The target was the acyl carrier protein from the Bacillus cereus group.

Target sequence: MNSIISEKISYKEVQEVLIAVIKKETYLDEVKLDSTLQNLDIDSLLFAEILVNVQNEFDQDIEIEKYLAKEVSSPTVKNVVEALYKALNV

Starting minibinder sequence: SFLTEGERKALRRKMVMAILIELQNVKDPDEYEVWMLFFKIGKKYVKYLQKLGRDLDEEESRKKLKEIIKEVQ

A model of the two together, with the target as the first chain:
């Protein structure tokens, strides 16, 4: 039984939620962590919808922007998991 | 997904127009900056639509996008 006081969200839960939302929104059967958003045909607006749905799952606003690296042309799913994890555990 | 593919395309067109109107002196941004701008505006707009529970007409959409673009700046 998880503690009712704990609000920390595990890395594994963040990963599972993100992948589930991506699968739902893209209709893909499988989403690999090393795939880029571009490889998955996820443009900025679809990504916005994905993020809103992730926020709904965790019932909080997530300012992921601060944690996404600018240096890459398209983040991988793993990059997004890491950014979400950091943003959720501020 | 709250928006259909066609609704997303229409929203993107509305966002392009609102950005051109509100951000007339924007420097030549790279692809990442444009992508991130559309993401930020889109996230706020979609969240608003989901809370509202209905779509916006043209005038409502224009006013809301103007408001969001100023907030994101």
């Amino acid at each position: 039984m998880n503690s009712i006081i704990s609000e920390k969200i595990s890395y594994k839960e963040v990963q599972e939620v993100l992948i589930a939302v991506i699968k739902k929104e893209t209709y893909l059967d499988e989403v690999k962590l090393d795939s880029t958003l571009q490889n998955l045909d996820i443009d900025s607006l679809l990504f916005a919808e994905i993020l809103v749905n992730v926020q709904n799952e965790f019932d909080q606003d997530i300012e992921i922007e601060k944690y996404l690296a600018k240096e890459v042309s398209s983040p991988t799913v793993k990059n997004v998991v890491e950014a979400l994890y950091k943003a959720l555990n501020v | 997904s709250f928006l259909t593919e066609g609704e997303r395309k229409a929203l993107r067109r509305k966002m392009v127009m609102a950005i051109l109107i509100e951000l007339q002196n924007v420097k030549d941004p790279d692809e990442y900056e444009v992508w991130m701008l559309f993401f930020k505006i889109g996230k706020k707009y979609v969240k608003y639509l989901q809370k509202l529970g209905r779509d916006l007409d043209e005038e409502e959409s224009r006013k809301k996008l103007k408001e969001i673009i100023k907030e994101v700046q």

All structures were computer models, and the effects on binding are predictions that have not been tested by experiment.

The mutant R12A/Y32F was predicted to impair binding severely. In the starting design, Arg12 on the binder's first helix hydrogen-bonded to target Ser44 and lay against Leu45, and alanine kept neither contact. On the second helix, Phe32 rested against target Lys70 just as tyrosine had. Binder Ser1 also lost its hydrogen bonds to target Glu25 and Glu49, although new contacts formed elsewhere. With both changes made together, neither could be blamed alone, and the starting design remained the current lead.

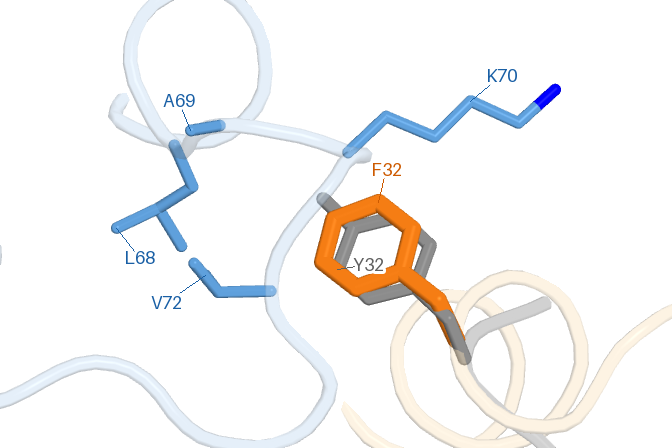
Y32F near target Leu68, Ala69, Lys70 and Val72, with the old side chain in gray, the new one in orange and target residues in blue. These views use one predicted model apiece and draw its polar contacts as dashes; the description keeps to bonds found in a majority of the models.

R8Q was predicted to be strongly deleterious. Arg8, on the binder's first helix, had formed a salt bridge with target Glu49 and leaned against Leu46. The shorter, uncharged glutamine only grazed Glu49, and binder Ser1 and Leu3 lost their hydrogen bonds to that same glutamate. The arginine's charge and reach probably helped hold the whole N-terminal segment in place.

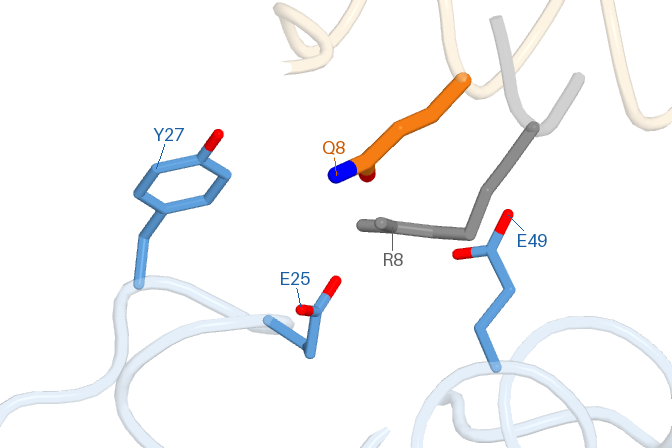
R8Q with target Glu25, Tyr27 and Glu49, the old binder overlaid on the new pose.

For E33I, the prediction was a large impairment of binding. Neither glutamate nor isoleucine at this second-helix position touched the target consistently, so direct contacts did not explain the result. Farther away, binder Leu3 left target Glu49 and Arg8 left target Leu46, which hinted at an indirect effect on how the binder sat.

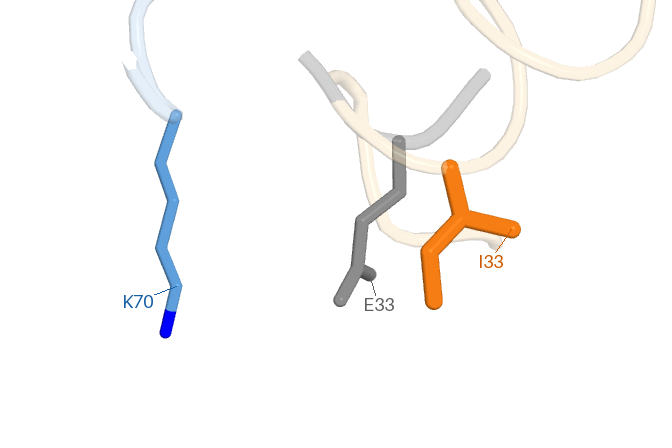
E33I and target Lys70.

Y32W was predicted to improve binding. Binder Tyr32 had rested against target Lys70 alone, whereas tryptophan kept that contact and extended to Pro75. Proline rings and the hydrocarbon portion of lysine both sit well against aromatic faces, so the broader indole likely covered this target loop more fully. Binder Arg12 also gained a salt bridge with target Asp43. This mutant became the current lead.

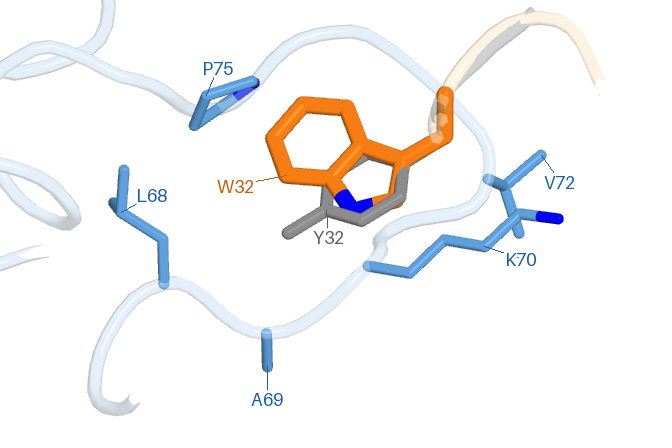
Y32W with target Leu68, Ala69, Lys70, Val72 and Pro75.

The mutant I41V/V46L, with both changes on the second helix, was predicted to be beneficial. Binder position 41 had no lasting target contact before or after. At position 46, valine had touched target Glu49 and Val52, while the longer leucine settled against Ala48 and Glu49. Binder Phe2 took up the contact with Val52, although Arg8 lost target Leu46 and Arg12 lost its hydrogen bond to Ser44. Better nonpolar coverage of the target helix was a plausible reason, but this mutant alone could not apportion the credit. Both changes joined Y32W in the current lead.

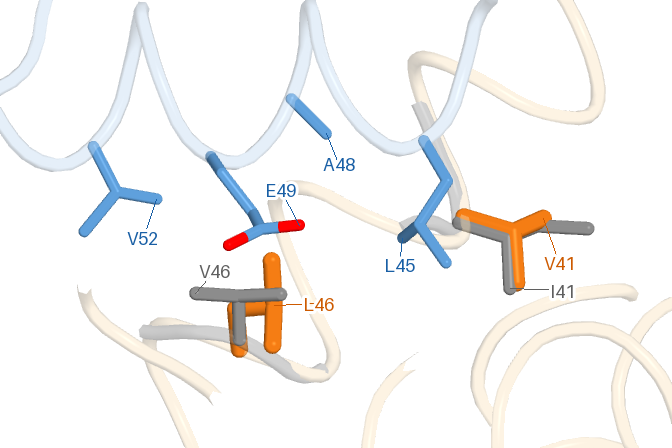
V46L and I41V with target Leu45, Ala48, Glu49 and Val52.

M17R/K40M was predicted to be neutral. Position 17, on the binder's first helix, stayed clear of the target with either side chain. On the second helix, Met40 lay against target Glu65 as Lys40 had. The lysine had not been forming a salt bridge there, which may explain why an uncharged chain of similar length could stand in. The current lead was kept.

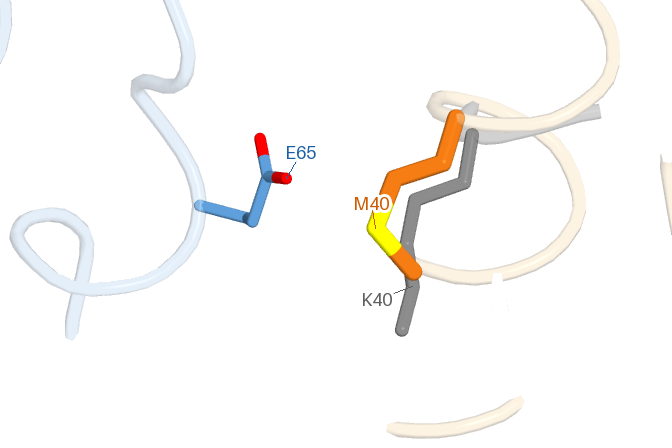
K40M beside target Glu65.

With W35N, binding was predicted to be greatly impaired. In the current lead, Trp35 on the binder's second helix spread across target Leu37, Asp43, Ser44 and Phe47. Asparagine retained none of that packing and offered only a backbone hydrogen bond to Ser44. Binder Trp32 also slid from target Pro75 to Ala69. A small polar residue apparently could not replace a large ring over this partly hydrophobic patch.

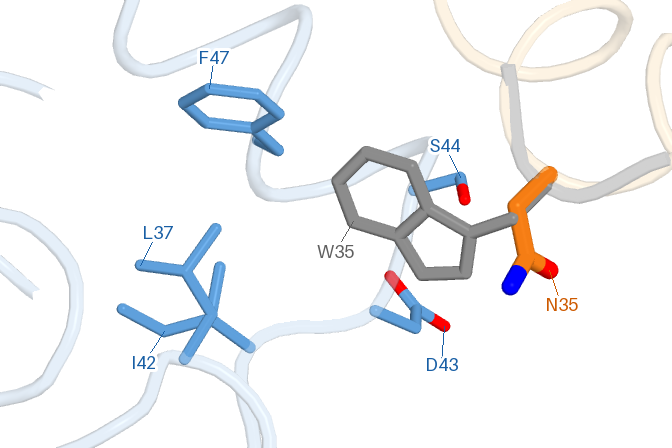
W35N with target Leu37, Ile42, Asp43, Ser44 and Phe47.

The reversion W32Y was predicted to be deleterious. Tyrosine still met target Lys70 but no longer reached Pro75, and binder Phe2 came away from target Val52. This mirrored the earlier Y32W result and showed that the predicted advantage of the larger ring persisted alongside Val41 and Leu46.

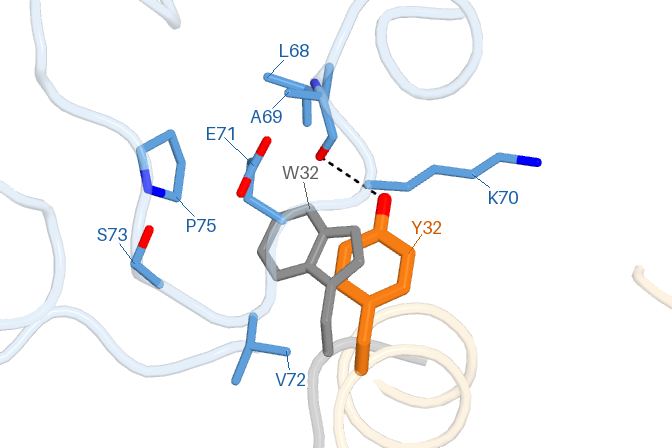
W32Y with the target loop from Leu68 to Ser73, and Pro75.

E33K/F38Y, again on the second helix, was predicted to impair binding. Lys33 made no regular target contact, and Tyr38 only brushed target Ser44, as phenylalanine had. The visible loss was distant, between binder Phe2 and target Val52. Reversing a charge next to Trp32 or adding a hydroxyl at position 38 might each have mattered, but the contacts did not settle the cause.

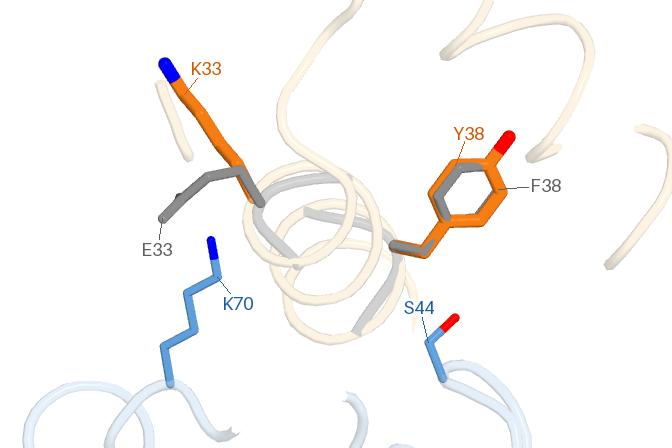
F38Y and E33K with target Ser44 and Lys70.

The charge reversal R12E was predicted to be neutral. Binder Arg12 had formed a salt bridge with target Asp43 and touched Leu45. Glutamate gave up both and placed a negative charge near the aspartate, which would ordinarily be unfavorable. The contacts did not explain this tolerance, but it suggested that the salt bridge contributed little. A favorable-looking pair in a model need not be an important one. Arg12 stayed in the current lead.

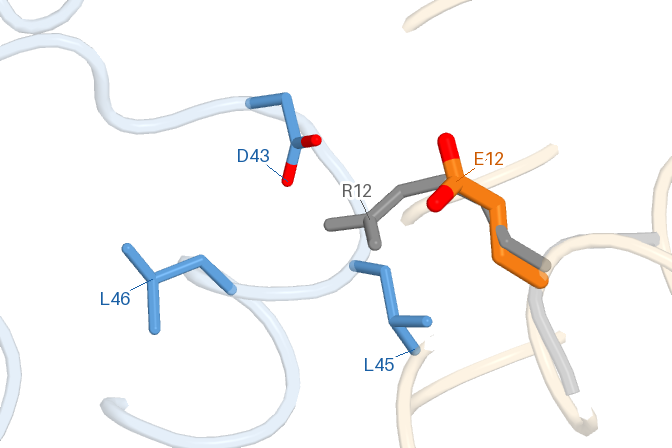
R12E with target Asp43, Leu45 and Leu46.

A large deleterious effect was predicted for F39I. From the binder's second helix, Phe39 had nestled among target Phe47, Ala48, Leu51, Ile64 and Glu65. Isoleucine reached only Phe47, and the neighboring aromatics shifted, with binder Trp35 leaving target Asp43 and replacing Trp32 against Pro75. Hydrophobicity alone was evidently insufficient, since this largely nonpolar pocket seemed to need the length and flat shape of a ring.

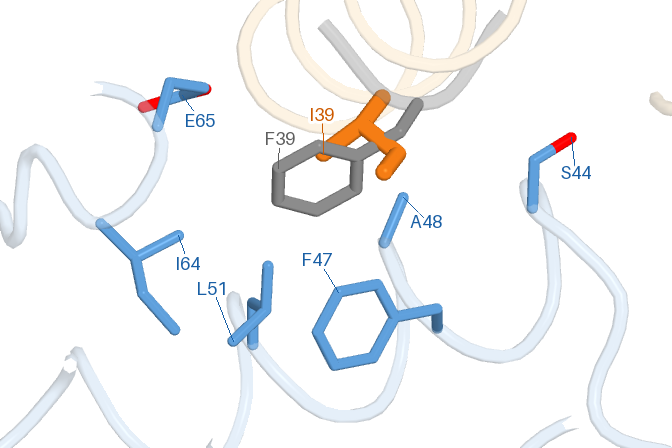
F39I with target Ser44, Phe47, Ala48, Leu51, Ile64 and Glu65.

L3I was predicted to leave binding essentially unchanged. In the binder's N-terminal loop, isoleucine lay against target Glu49 just as leucine had, and no other contacts moved. Unlike the pocket around binder Phe39, this site appeared indifferent to the exact shape of a nonpolar side chain. The change was not carried forward.

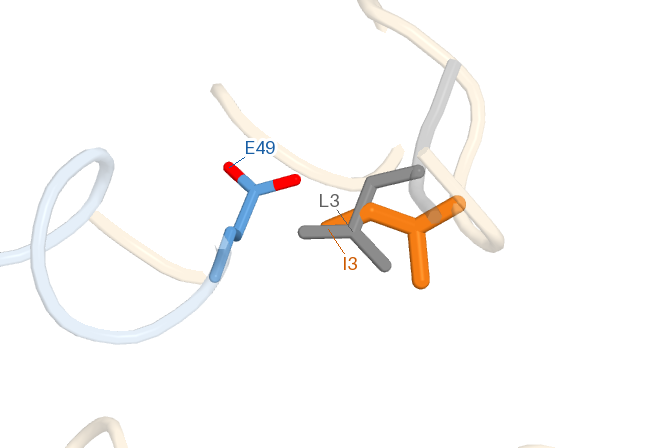
L3I beside target Glu49.

G42Y was predicted to impair binding greatly. Gly42, on the binder's second helix, had only skimmed target Leu45 and Ala48, and tyrosine pressed against both as well as Glu49. Those gains came with losses, as binder Leu11 parted from target Leu45 and binder Leu46 shifted from Ala48 to Val52. The ring probably crowded a spot where the lack of a side chain had let the helices approach closely.

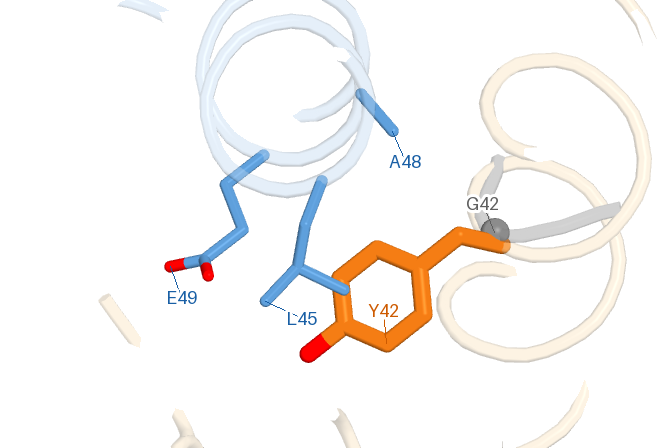
G42Y with target Leu45, Ala48 and Glu49.

The reversion L46V was predicted to be deleterious. Binder Leu46 had covered target Ala48 and Glu49, but valine touched only Val52, which binder Phe2 no longer reached. Because Val41 was still present, this mutant isolated position 46 and supported leucine as a source of the predicted gain from I41V/V46L. Its extra length may have let it and Phe2 cover adjacent parts of the target helix.

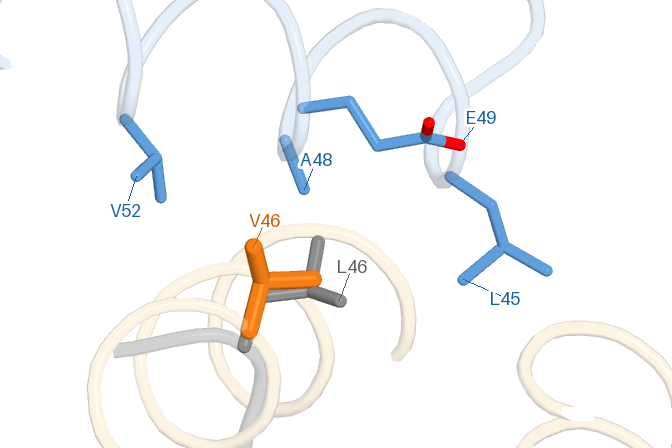
L46V with target Leu45, Ala48, Glu49 and Val52.

W35T was predicted to be highly deleterious. Like asparagine, threonine at this binder position made only a backbone hydrogen bond to target Ser44 and abandoned the tryptophan's packing with Leu37, Asp43, Ser44 and Phe47. No other contacts changed this time, which pointed more directly to the lost indole surface as the cause.

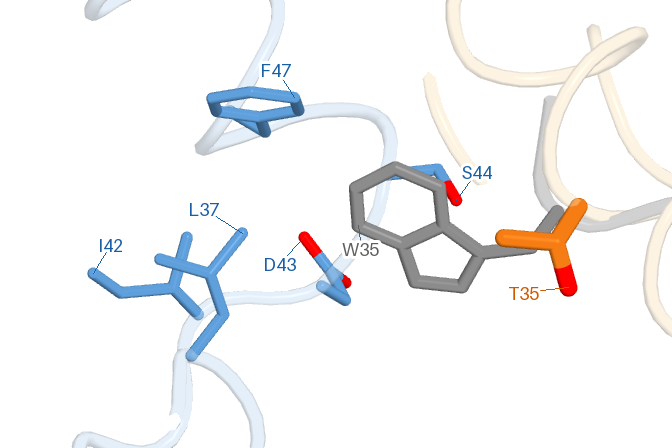
W35T with target Leu37, Ile42, Asp43, Ser44 and Phe47.

For W32R, binding was predicted to be severely impaired. Arginine kept the contact with target Lys70 and hydrogen-bonded to the backbone of Leu68, Ala69 and Val72, but it lost Pro75. Binder Phe2 and Leu11 also lost target Val52 and Leu45, respectively. The new hydrogen bonds seemed a poor exchange for aromatic packing, perhaps because exposed backbone is already well satisfied by water and the added positive charge lay near a lysine.

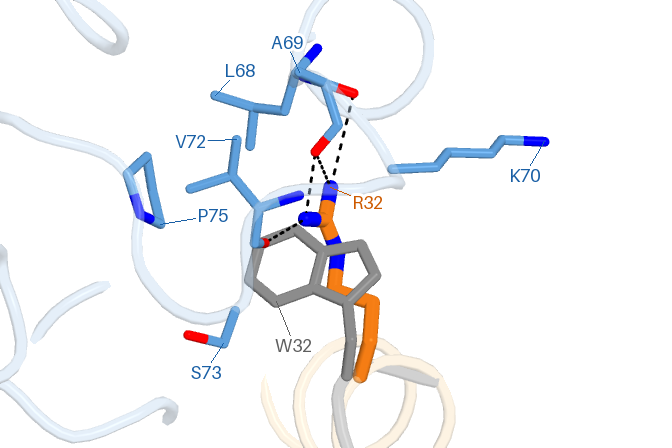
W32R with target Leu68, Ala69, Lys70, Val72, Ser73 and Pro75.

The double reversion W32Y/L46V was predicted to be strongly deleterious, more so than either change alone. Binder Tyr32 fell short of target Pro75, and Val46 traded target Ala48 and Glu49 for Val52. Binder Phe2 lost Val52, and Trp35 lost target Asp43. The larger penalty suggested that Trp32 and Leu46 each contributed at their own end of the interface, and that the remaining I41V could not compensate.

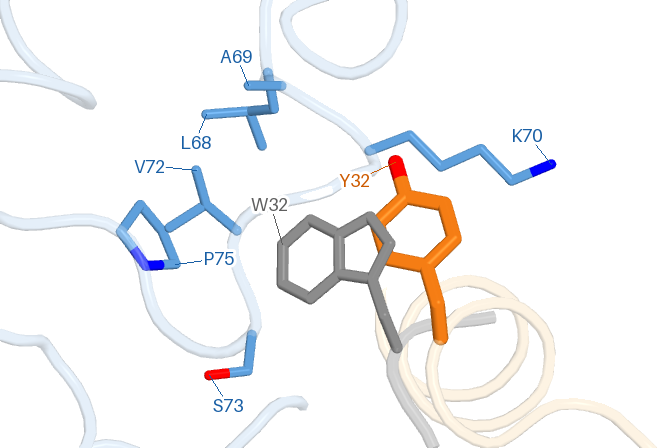
W32Y with target Leu68, Ala69, Lys70, Val72, Ser73 and Pro75.

The conservative pair R12K/E33D was predicted to have no appreciable effect on binding. Binder Lys12 preserved the salt bridge with target Asp43 but not the contact with Leu45, and Asp33, like glutamate, had no persistent target partner. This agreed with the tolerance seen for R12E. It also fitted a preference for an acidic residue at position 33, although the contacts offered no mechanism. The current lead was retained.

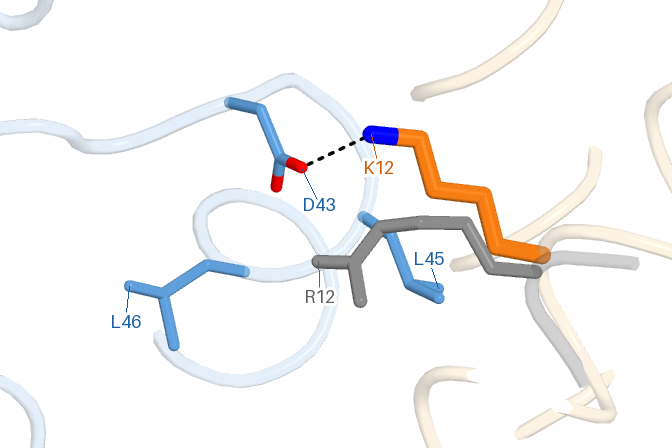
R12K with target Asp43, Leu45 and Leu46.

S1R/W35M was predicted to impair binding greatly. At the binder's N-terminus, serine's faint contacts with target Lys24, Glu25 and Glu49 gave way to an equally faint one between arginine and Asn53. Met35 lost the tryptophan's packing and made only the backbone hydrogen bond to target Ser44. Binder Trp32 slipped from target Pro75 to Ala69 and Arg12 left Leu45, while Leu3 and Arg8 regained some earlier contacts. The resemblance to W35N and W35T made position 35 the likelier cause, though S1R was not tested separately.

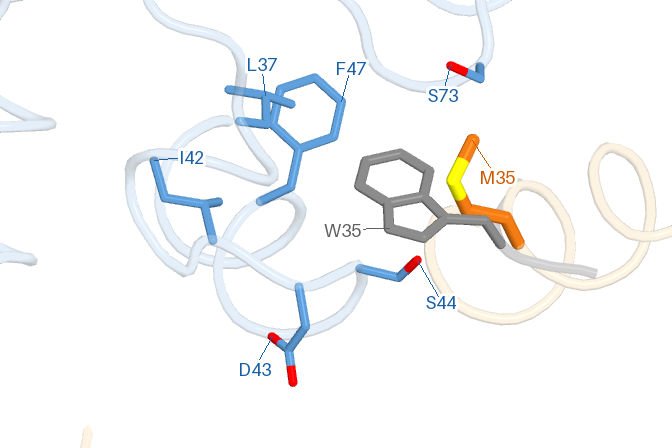
W35M with target Leu37, Ile42, Asp43, Ser44, Phe47 and Ser73.

The best design overall carried Y32W/I41V/V46L. It was predicted to bind better than the starting design, and its interface was modeled with confidence.

Final sequence: SFLTEGERKALRRKMVMAILIELQNVKDPDEWEVWMLFFKVGKKYLKYLQKLGRDLDEEESRKKLKEIIKEVQ

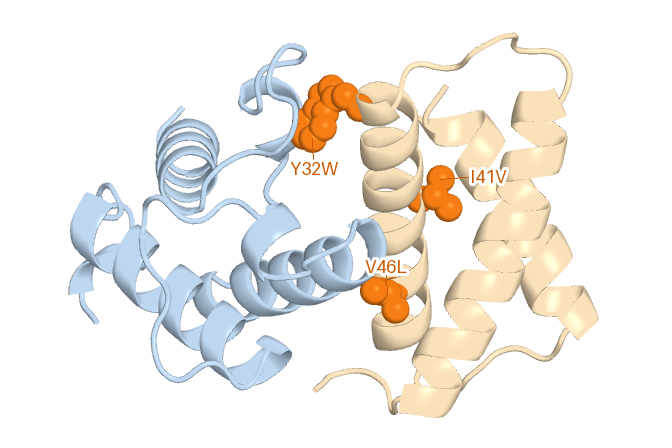
The final complex, with the target in pale blue, the binder in pale orange and the side chains that differ from the start as orange spheres.

For this target, the predictions favored a row of large aromatic side chains along the binder's second helix: Trp32 against target Lys70 and Pro75, Trp35 over Leu37, Asp43, Ser44 and Phe47, and Phe39 in the pocket lined by Phe47, Ala48, Leu51, Ile64 and Glu65. Farther along that helix, they favored leaving position 42 as glycine and placing leucine at 46 against target Ala48 and Glu49, with binder Phe2 covering Val52.

Among the charged residues, the predictions favored keeping binder Arg8 paired with target Glu49 and an acidic residue at binder position 33. Binder Lys43 and Lys47 formed modeled salt bridges with target Glu65 and Asp61, but were never varied. Binder positions 3, 12, 17 and 40 tolerated the substitutions in the neutral mutants. The changes to avoid, by these predictions, were shrinking the aromatics, trading their packing for hydrogen bonds, removing the charge at position 8 and adding bulk at position 42.